# Substitutions in a minibinder against a PIN family toxin

The target is a putative PIN family toxin component of a toxin-antitoxin system from an Elusimicrobiota bacterium. The sequence shown may be a single domain of the protein.

Target sequence: MKKIVVDTNIFISALLGSKSCQQIYEFLKEDKFQLVISENLVTELKSTLILAKFEFTKEEIDELIEHVLQKAQKVESTVKIDICRDPKDNIIIECAIAGKADFIVTGDEDLLTLKSFRKIPIITPKKFLEIIS

The site spans several helices and loops. It includes nonpolar residues such as Ile12, Leu16 and Leu51, acidic Glu55 and Glu109, and basic Lys19 and Lys126.

Starting binder, 83 residues: MSEEEKRLEEARKALRRFRRKIKKLRKEKLSKEKRRKKLRKLRKIYQQLAEDEEELDVPDDLAREYYEATQELIELFLEIYSE

Modelled complex:
Amino acid sequence: MKKIVVDTNIFISALLGSKSCQQIYEFLKEDKFQLVISENLVTELKSTLILAKFEFTKEEIDELIEHVLQKAQKVESTVKIDICRDPKDNIIIECAIAGKADFIVTGDEDLLTLKSFRKIPIITPKKFLEIIS
Amino acid sequence: MSEEEKRLEEARKALRRFRRKIKKLRKEKLSKEKRRKKLRKLRKIYQQLAEDEEELDVPDDLAREYYEATQELIELFLEIYSE
């Protein structure tokens, strides 16, 4: 089973209607891959989704958070990475290293231009879906 | 021009119009509630763009433009609801 870290924006994208991100969320619920998440990424996910409660129902947001946390393997990040301008992007890389992820899945150009970090490929949702289907 | 190439060109144009609408809304001096209403209209447009992306086997450069537009929509969403 492939282990991945996803950019937390993938879940917001699914709520907004992205078909590839919705499919990734469905595959998470179907155990098609193992999600890896750190405490810092949990904090980032929750803070972003709190804002989404103004546009989506509380029940939708709470259910999404519950599924993600129920399915994810939690890891403790022990290294500090400071290669990206956005601290969120560094947190994603730190999580991937700690969890020995097979992929980082993101739509973020700053991460995608790296192509990989310590042999962990950084790929789009579309590419990831091609790999696991 | 093949039918597939014509559909890809139409998708690219629609995507770029969408991105311009996001940029315009970000600059407009509107009440928070009016901005939220326009955001909901943009979300409906995005739904159609997302269906087009799924239906078409878009090349990598267009796929990256789709993800850029998605990120821009997320940023606009967060800006509107964080104020």

The binder faces the site with its second and third helices and the loop between them. All structures and binding changes here are computed predictions, not experimental observations. Substitutions are always in the binder, and each mutant is compared with the parent sequence, meaning the best design up to that point.

## Arg64Lys

Arg64Lys leaves predicted affinity about the same, and the parent sequence stays. Either positive side chain forms a salt bridge from helix 3 to target Glu109, which probably explains the tolerance. Binder Asp57 loses its bridge to target Lys126 at no evident cost.

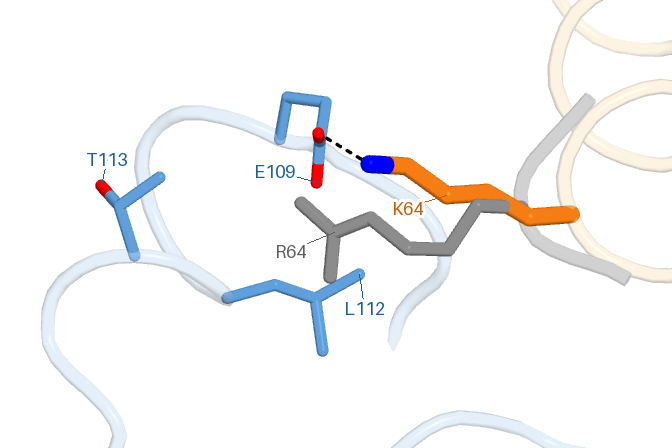
Arg64Lys beside target Glu109, Leu112 and Thr113, with the old side chain gray, the new one orange and target residues blue. The close-ups each come from a single predicted structure, whose polar contacts are dashed; the description keeps to bonds found in a majority of the models.

## Leu78Gln and Tyr81Thr

With Leu78Gln and Tyr81Thr, predicted affinity is essentially unchanged, so neither is kept. In helix 3, Gln78 retains leucine's contact with target Leu51 but not Thr48. Thr81 gives up tyrosine's contacts with target Phe54 and Glu55, instead touching Leu51 and hydrogen bonding to its backbone. Binder Arg36 and Leu39 now meet target Phe54, perhaps compensating.

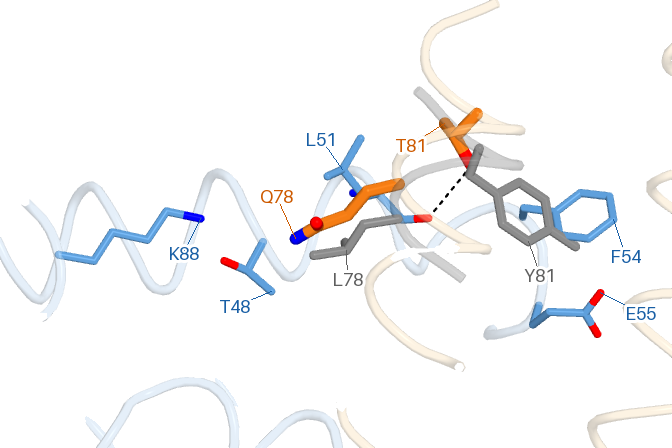
Leu78Gln and Tyr81Thr with target Thr48, Leu51, Phe54, Glu55 and Lys88.

## Tyr46Thr and Val58Pro

Predicted affinity decreases sharply with Tyr46Thr and Val58Pro, and the pair is dropped. In the parent sequence, Tyr46 of helix 2 rests against target Leu16 and Ser18, while the backbone of loop residue Val58 hydrogen bonds to target Lys126. Threonine is much shorter than tyrosine, and proline constrains the backbone. The mutant cannot be placed reliably on the target, so its contacts cannot separate these effects.

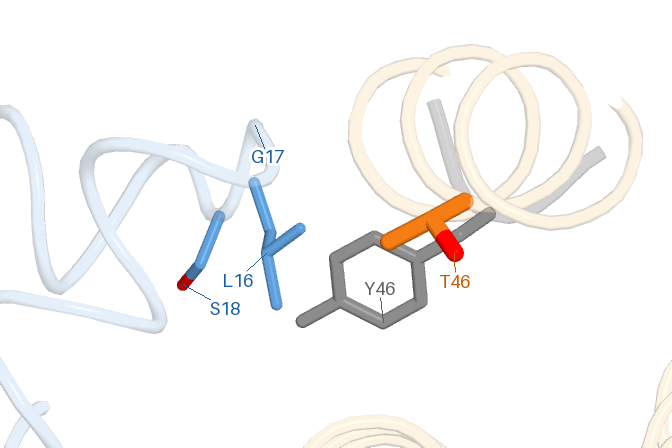
Tyr46Thr near target Leu16, Gly17 and Ser18.

## Tyr46Ser

Tyr46Ser alone gives much lower predicted affinity and is not retained. Again there is no dependable bound arrangement. Serine keeps a hydroxyl but lacks the ring, suggesting that bulk against target Leu16 and Ser18 helps seat helix 2.

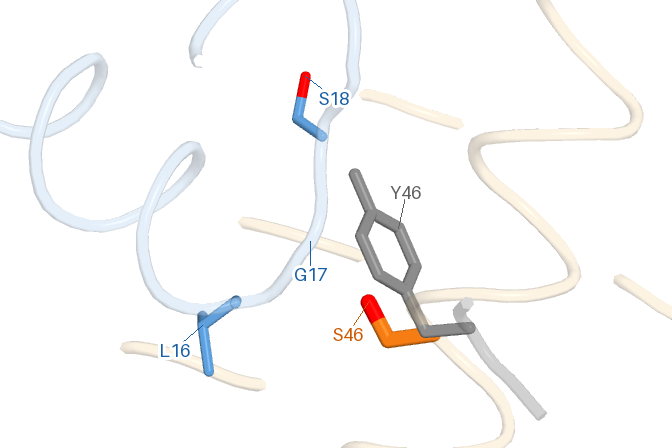
Tyr46Ser near target Leu16, Gly17 and Ser18.

## Glu68Lys

Predicted affinity increases with Glu68Lys, and this mutant becomes the parent sequence. Glu68 in helix 3 holds a negative charge close to target Glu109. Lysine makes no persistent target contact in this structure, so the gain probably comes from relieving repulsion.

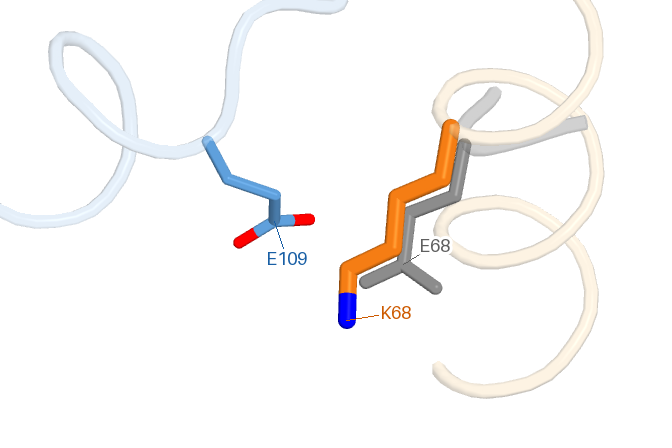
Glu68Lys beside target Glu109.

## Asp60Glu and Leu78Lys

Together, Asp60Glu and Leu78Lys give higher predicted affinity, and both carry forward. Asp60, early in helix 3, only grazes target Lys126, whereas the longer glutamate hydrogen bonds to target Thr124. Lys78 keeps leucine's contact with target Leu51, also lies against Thr48, and forms a salt bridge with Glu44. Its hydrocarbon stem and charged tip suit this mixed surface, although either substitution could supply the gain. Binder Gln71 loses its hydrogen bond to target Asn9.

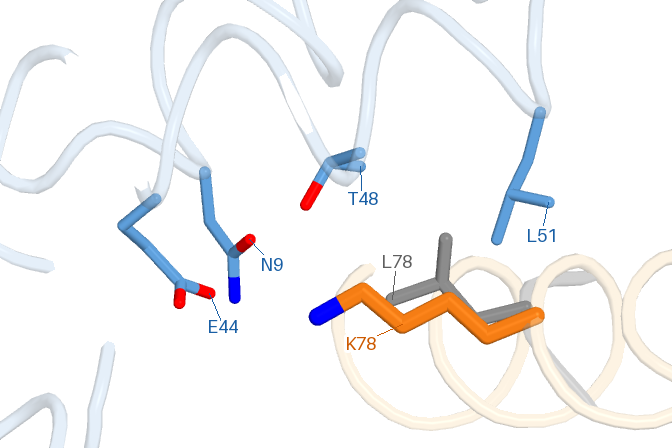
Leu78Lys with target Asn9, Glu44, Thr48 and Leu51.

## Glu54Tyr and Gln71Asn

The mutant carrying Glu54Tyr and Gln71Asn has higher predicted affinity and replaces the parent sequence. In helix 2, Tyr54 covers target Lys19 and Ser20, where glutamate meets only Lys19. In helix 3, the shorter Asn71 restores the hydrogen bond to target Asn9. Binder Glu53 also gains a hydrogen bond to target Ser20. Broader packing and better amide placement may both contribute, but neither is tested alone.

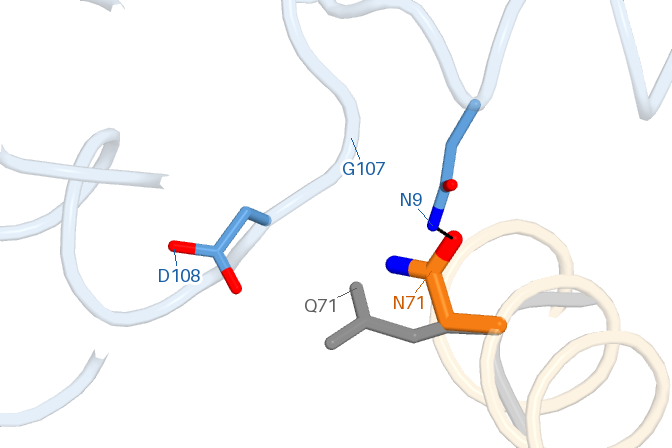
Gln71Asn with target Asn9, Gly107 and Asp108.

## Asp57Asn

Asp57Asn makes no appreciable difference to predicted affinity and is not kept. The loop's salt bridge to target Lys126 becomes a hydrogen bond, so a neutral polar partner appears sufficient.

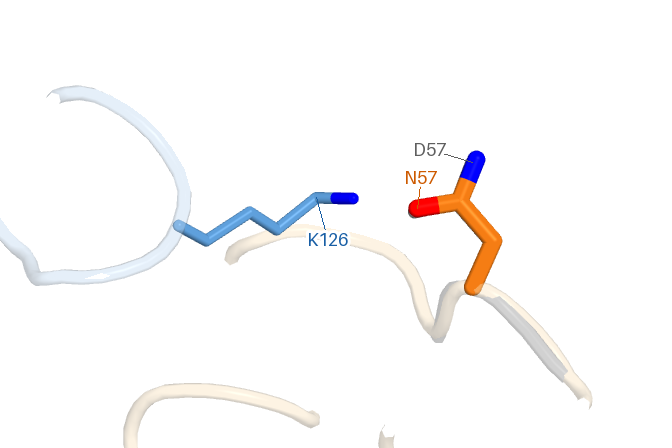
Asp57Asn beside target Lys126.

## Ala50Ser and Asp57Asn

Predicted affinity also holds level when Ala50Ser accompanies Asp57Asn, and the parent sequence stands. Ala50 in helix 2 skims target Gly17, Ser18 and Lys19; serine presses against Ser18 and hydrogen bonds to the Lys19 backbone. Asn57 again hydrogen bonds to target Lys126. Binder Thr70 loses contact with target Ser13, possibly offsetting the new interactions.

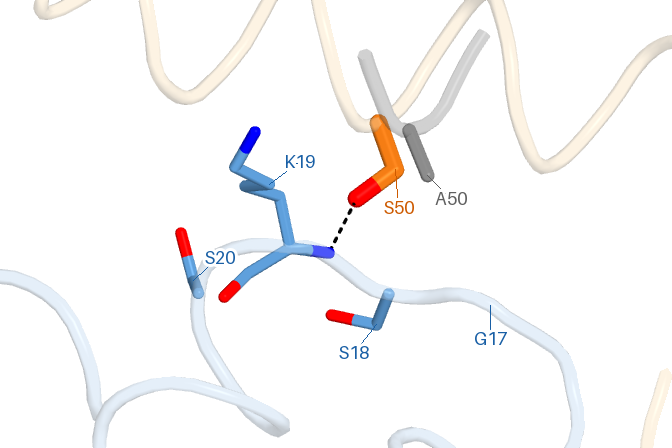
Ala50Ser with target Gly17, Ser18, Lys19 and Ser20.

## Pro59Asp and Tyr67Gln

Pro59Asp with Tyr67Gln produces a large decrease in predicted affinity, and both are discarded. Tyr67 in helix 3 lies across target Gly107, Thr124 and Pro125 and hydrogen bonds to the Lys126 backbone. Glutamine retains only Gly107. In the loop, Asp59 loses proline's faint contact with target Lys126, and binder residues 57, 58 and 60 lose their bonds to Lys126 or Thr124. Both the missing ring and a more flexible loop could loosen this region.

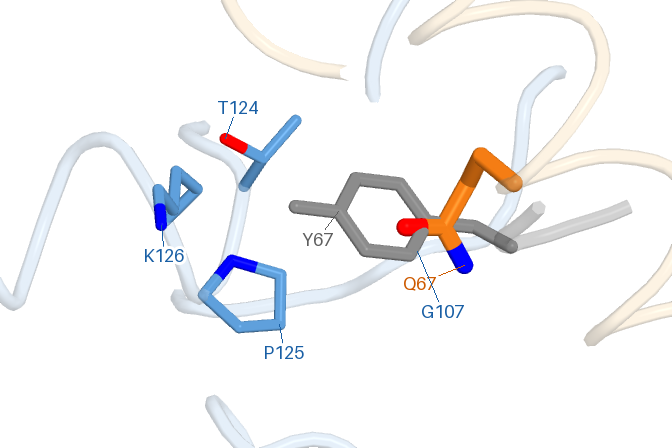
Tyr67Gln with target Gly107, Thr124, Pro125 and Lys126.

## Arg43Asn and Lys68Ala

After Arg43Asn and Lys68Ala, predicted affinity is about the same, and neither is adopted. Arg43 in helix 2 contacts target Leu16 and Phe56 and forms a salt bridge with Glu55, while asparagine only brushes Leu16. Ala68 gives up the contact with target Glu109 that lysine makes in the current parent sequence. The contacts do not explain why these losses are tolerated, though the result fits the idea that position 68 mainly needs to avoid negative charge.

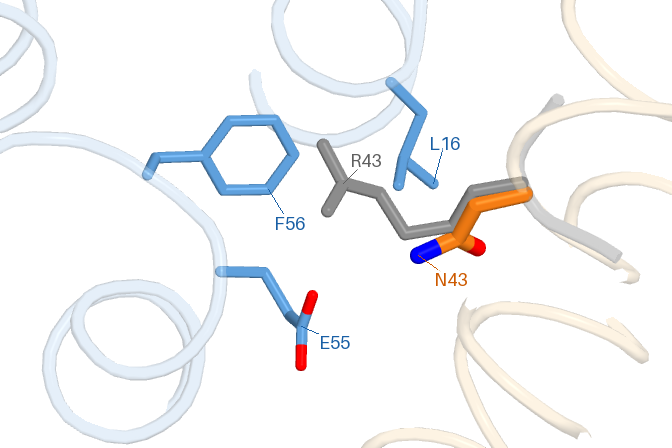
Arg43Asn with target Leu16, Glu55 and Phe56.

## Glu51Asp

Predicted affinity hardly moves with Glu51Asp, which is left out. In helix 2, aspartate forms a salt bridge with target Lys19, which glutamate scarcely reaches. The bridge may add little because such charges also interact well with water.

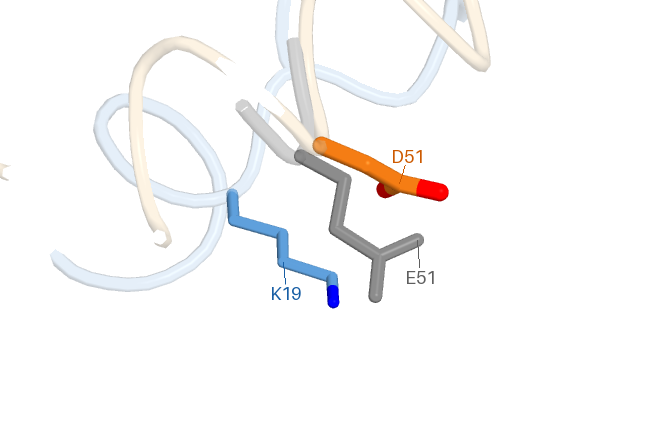
Glu51Asp beside target Lys19.

## Arg43Glu and Lys68Tyr

Predicted affinity is lower for Arg43Glu with Lys68Tyr, so the parent sequence remains. Glu43 still touches target Leu16 but puts like charge beside Glu55, which also loses its salt bridge to binder Arg40. Tyr68, like lysine, rests against target Glu109. Since neutral Asn43 is tolerated, repulsion is a plausible cause, though tyrosine may contribute.

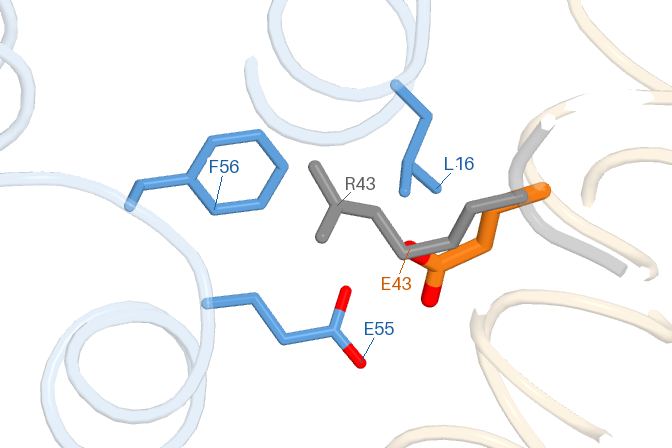
Arg43Glu with target Leu16, Glu55 and Phe56.

## Tyr67Met and Lys78Thr

Combining Tyr67Met and Lys78Thr decreases predicted affinity, and neither carries forward. Methionine keeps contact with target Gly107 and Pro125 but loses Thr124 and the hydrogen bond to the Lys126 backbone. Thr78 touches only target Leu51, giving up Thr48 and the Glu44 bridge. Binder Glu53 and Tyr54 also leave target Ser20, so the cost cannot be assigned to one position.

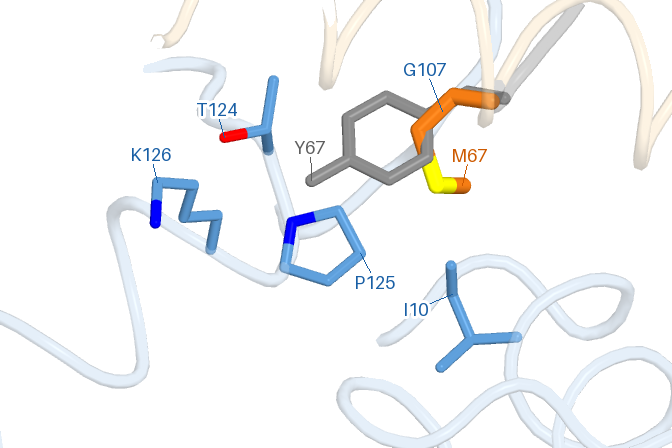
Tyr67Met with target Ile10, Gly107, Thr124, Pro125 and Lys126.

## Glu60Arg and Arg64Leu

Glu60Arg and Arg64Leu lower predicted affinity and are set aside. Arg60 loses glutamate's hydrogen bond to target Thr124. Leu64 cannot form arginine's salt bridge with target Glu109 and makes only slight contact with Leu112 and Thr124. Binder Lys68 takes over the bridge, but apparently cannot offset these losses and the loop's broken bonds to target Lys126.

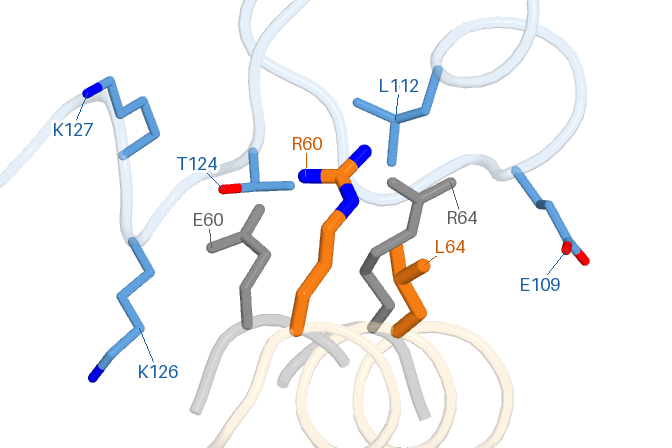
Glu60Arg and Arg64Leu with target Glu109, Leu112, Thr124, Lys126 and Lys127.

## Tyr46Ser and Glu60Arg

With Tyr46Ser and Glu60Arg, predicted affinity is far lower, and the parent sequence is retained. Ser46 has no lasting contact to replace tyrosine's with target Leu16 and Ser18. Arg60 trades the hydrogen bond to target Thr124 for a position near the like-charged Lys127. Tyr46Ser is already very costly alone, so the added effect of arginine is uncertain.

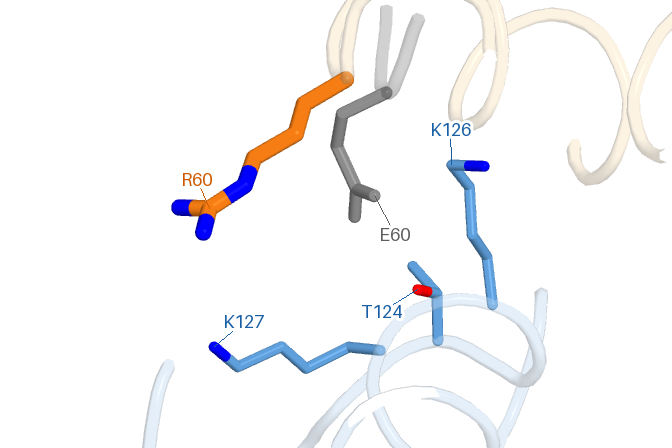
Glu60Arg with target Thr124, Lys126 and Lys127.

## The resulting design

The best design carries Glu54Tyr, Asp60Glu, Glu68Lys, Gln71Asn and Leu78Lys. Its predicted affinity is much higher than that of the starting binder, and its interface is modelled with confidence.

Final sequence: MSEEEKRLEEARKALRRFRRKIKKLRKEKLSKEKRRKKLRKLRKIYQQLAEDEYELDVPEDLAREYYKATNELIELFKEIYSE

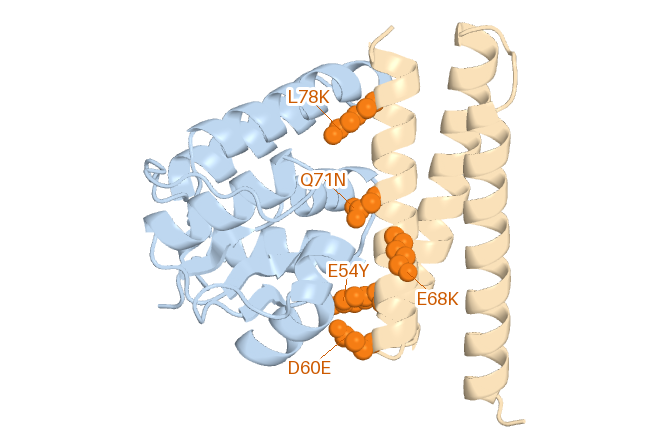
The final complex, with the target pale blue, the binder pale orange and side chains that differ from the start as orange spheres.

## What the predictions favor

The predictions favor a large ring at binder position 46, against target Leu16 and Ser18, and disfavor small polar replacements. Tyr67 also appears important, spanning target Gly107, Thr124 and Pro125 and bonding to the Lys126 backbone, although its replacements all occur in pairs.

Binder charge is best matched to the local surface. Near target Glu109, position 64 accepts arginine or lysine, and position 68 fares better with lysine than glutamate. Paired substitutions suggest avoiding an acid at 43, beside target Glu55, and arginine at 60, near target Lys127.

Also favored, on evidence from pairs, are Glu60 bonding to target Thr124, Lys78 reaching target Glu44, Tyr54 covering target Lys19 and Ser20, and Asn71 bonding to target Asn9. Position 57 accepts aspartate or asparagine, while extra polar contacts from 50 and 51 bring no clear predicted gain.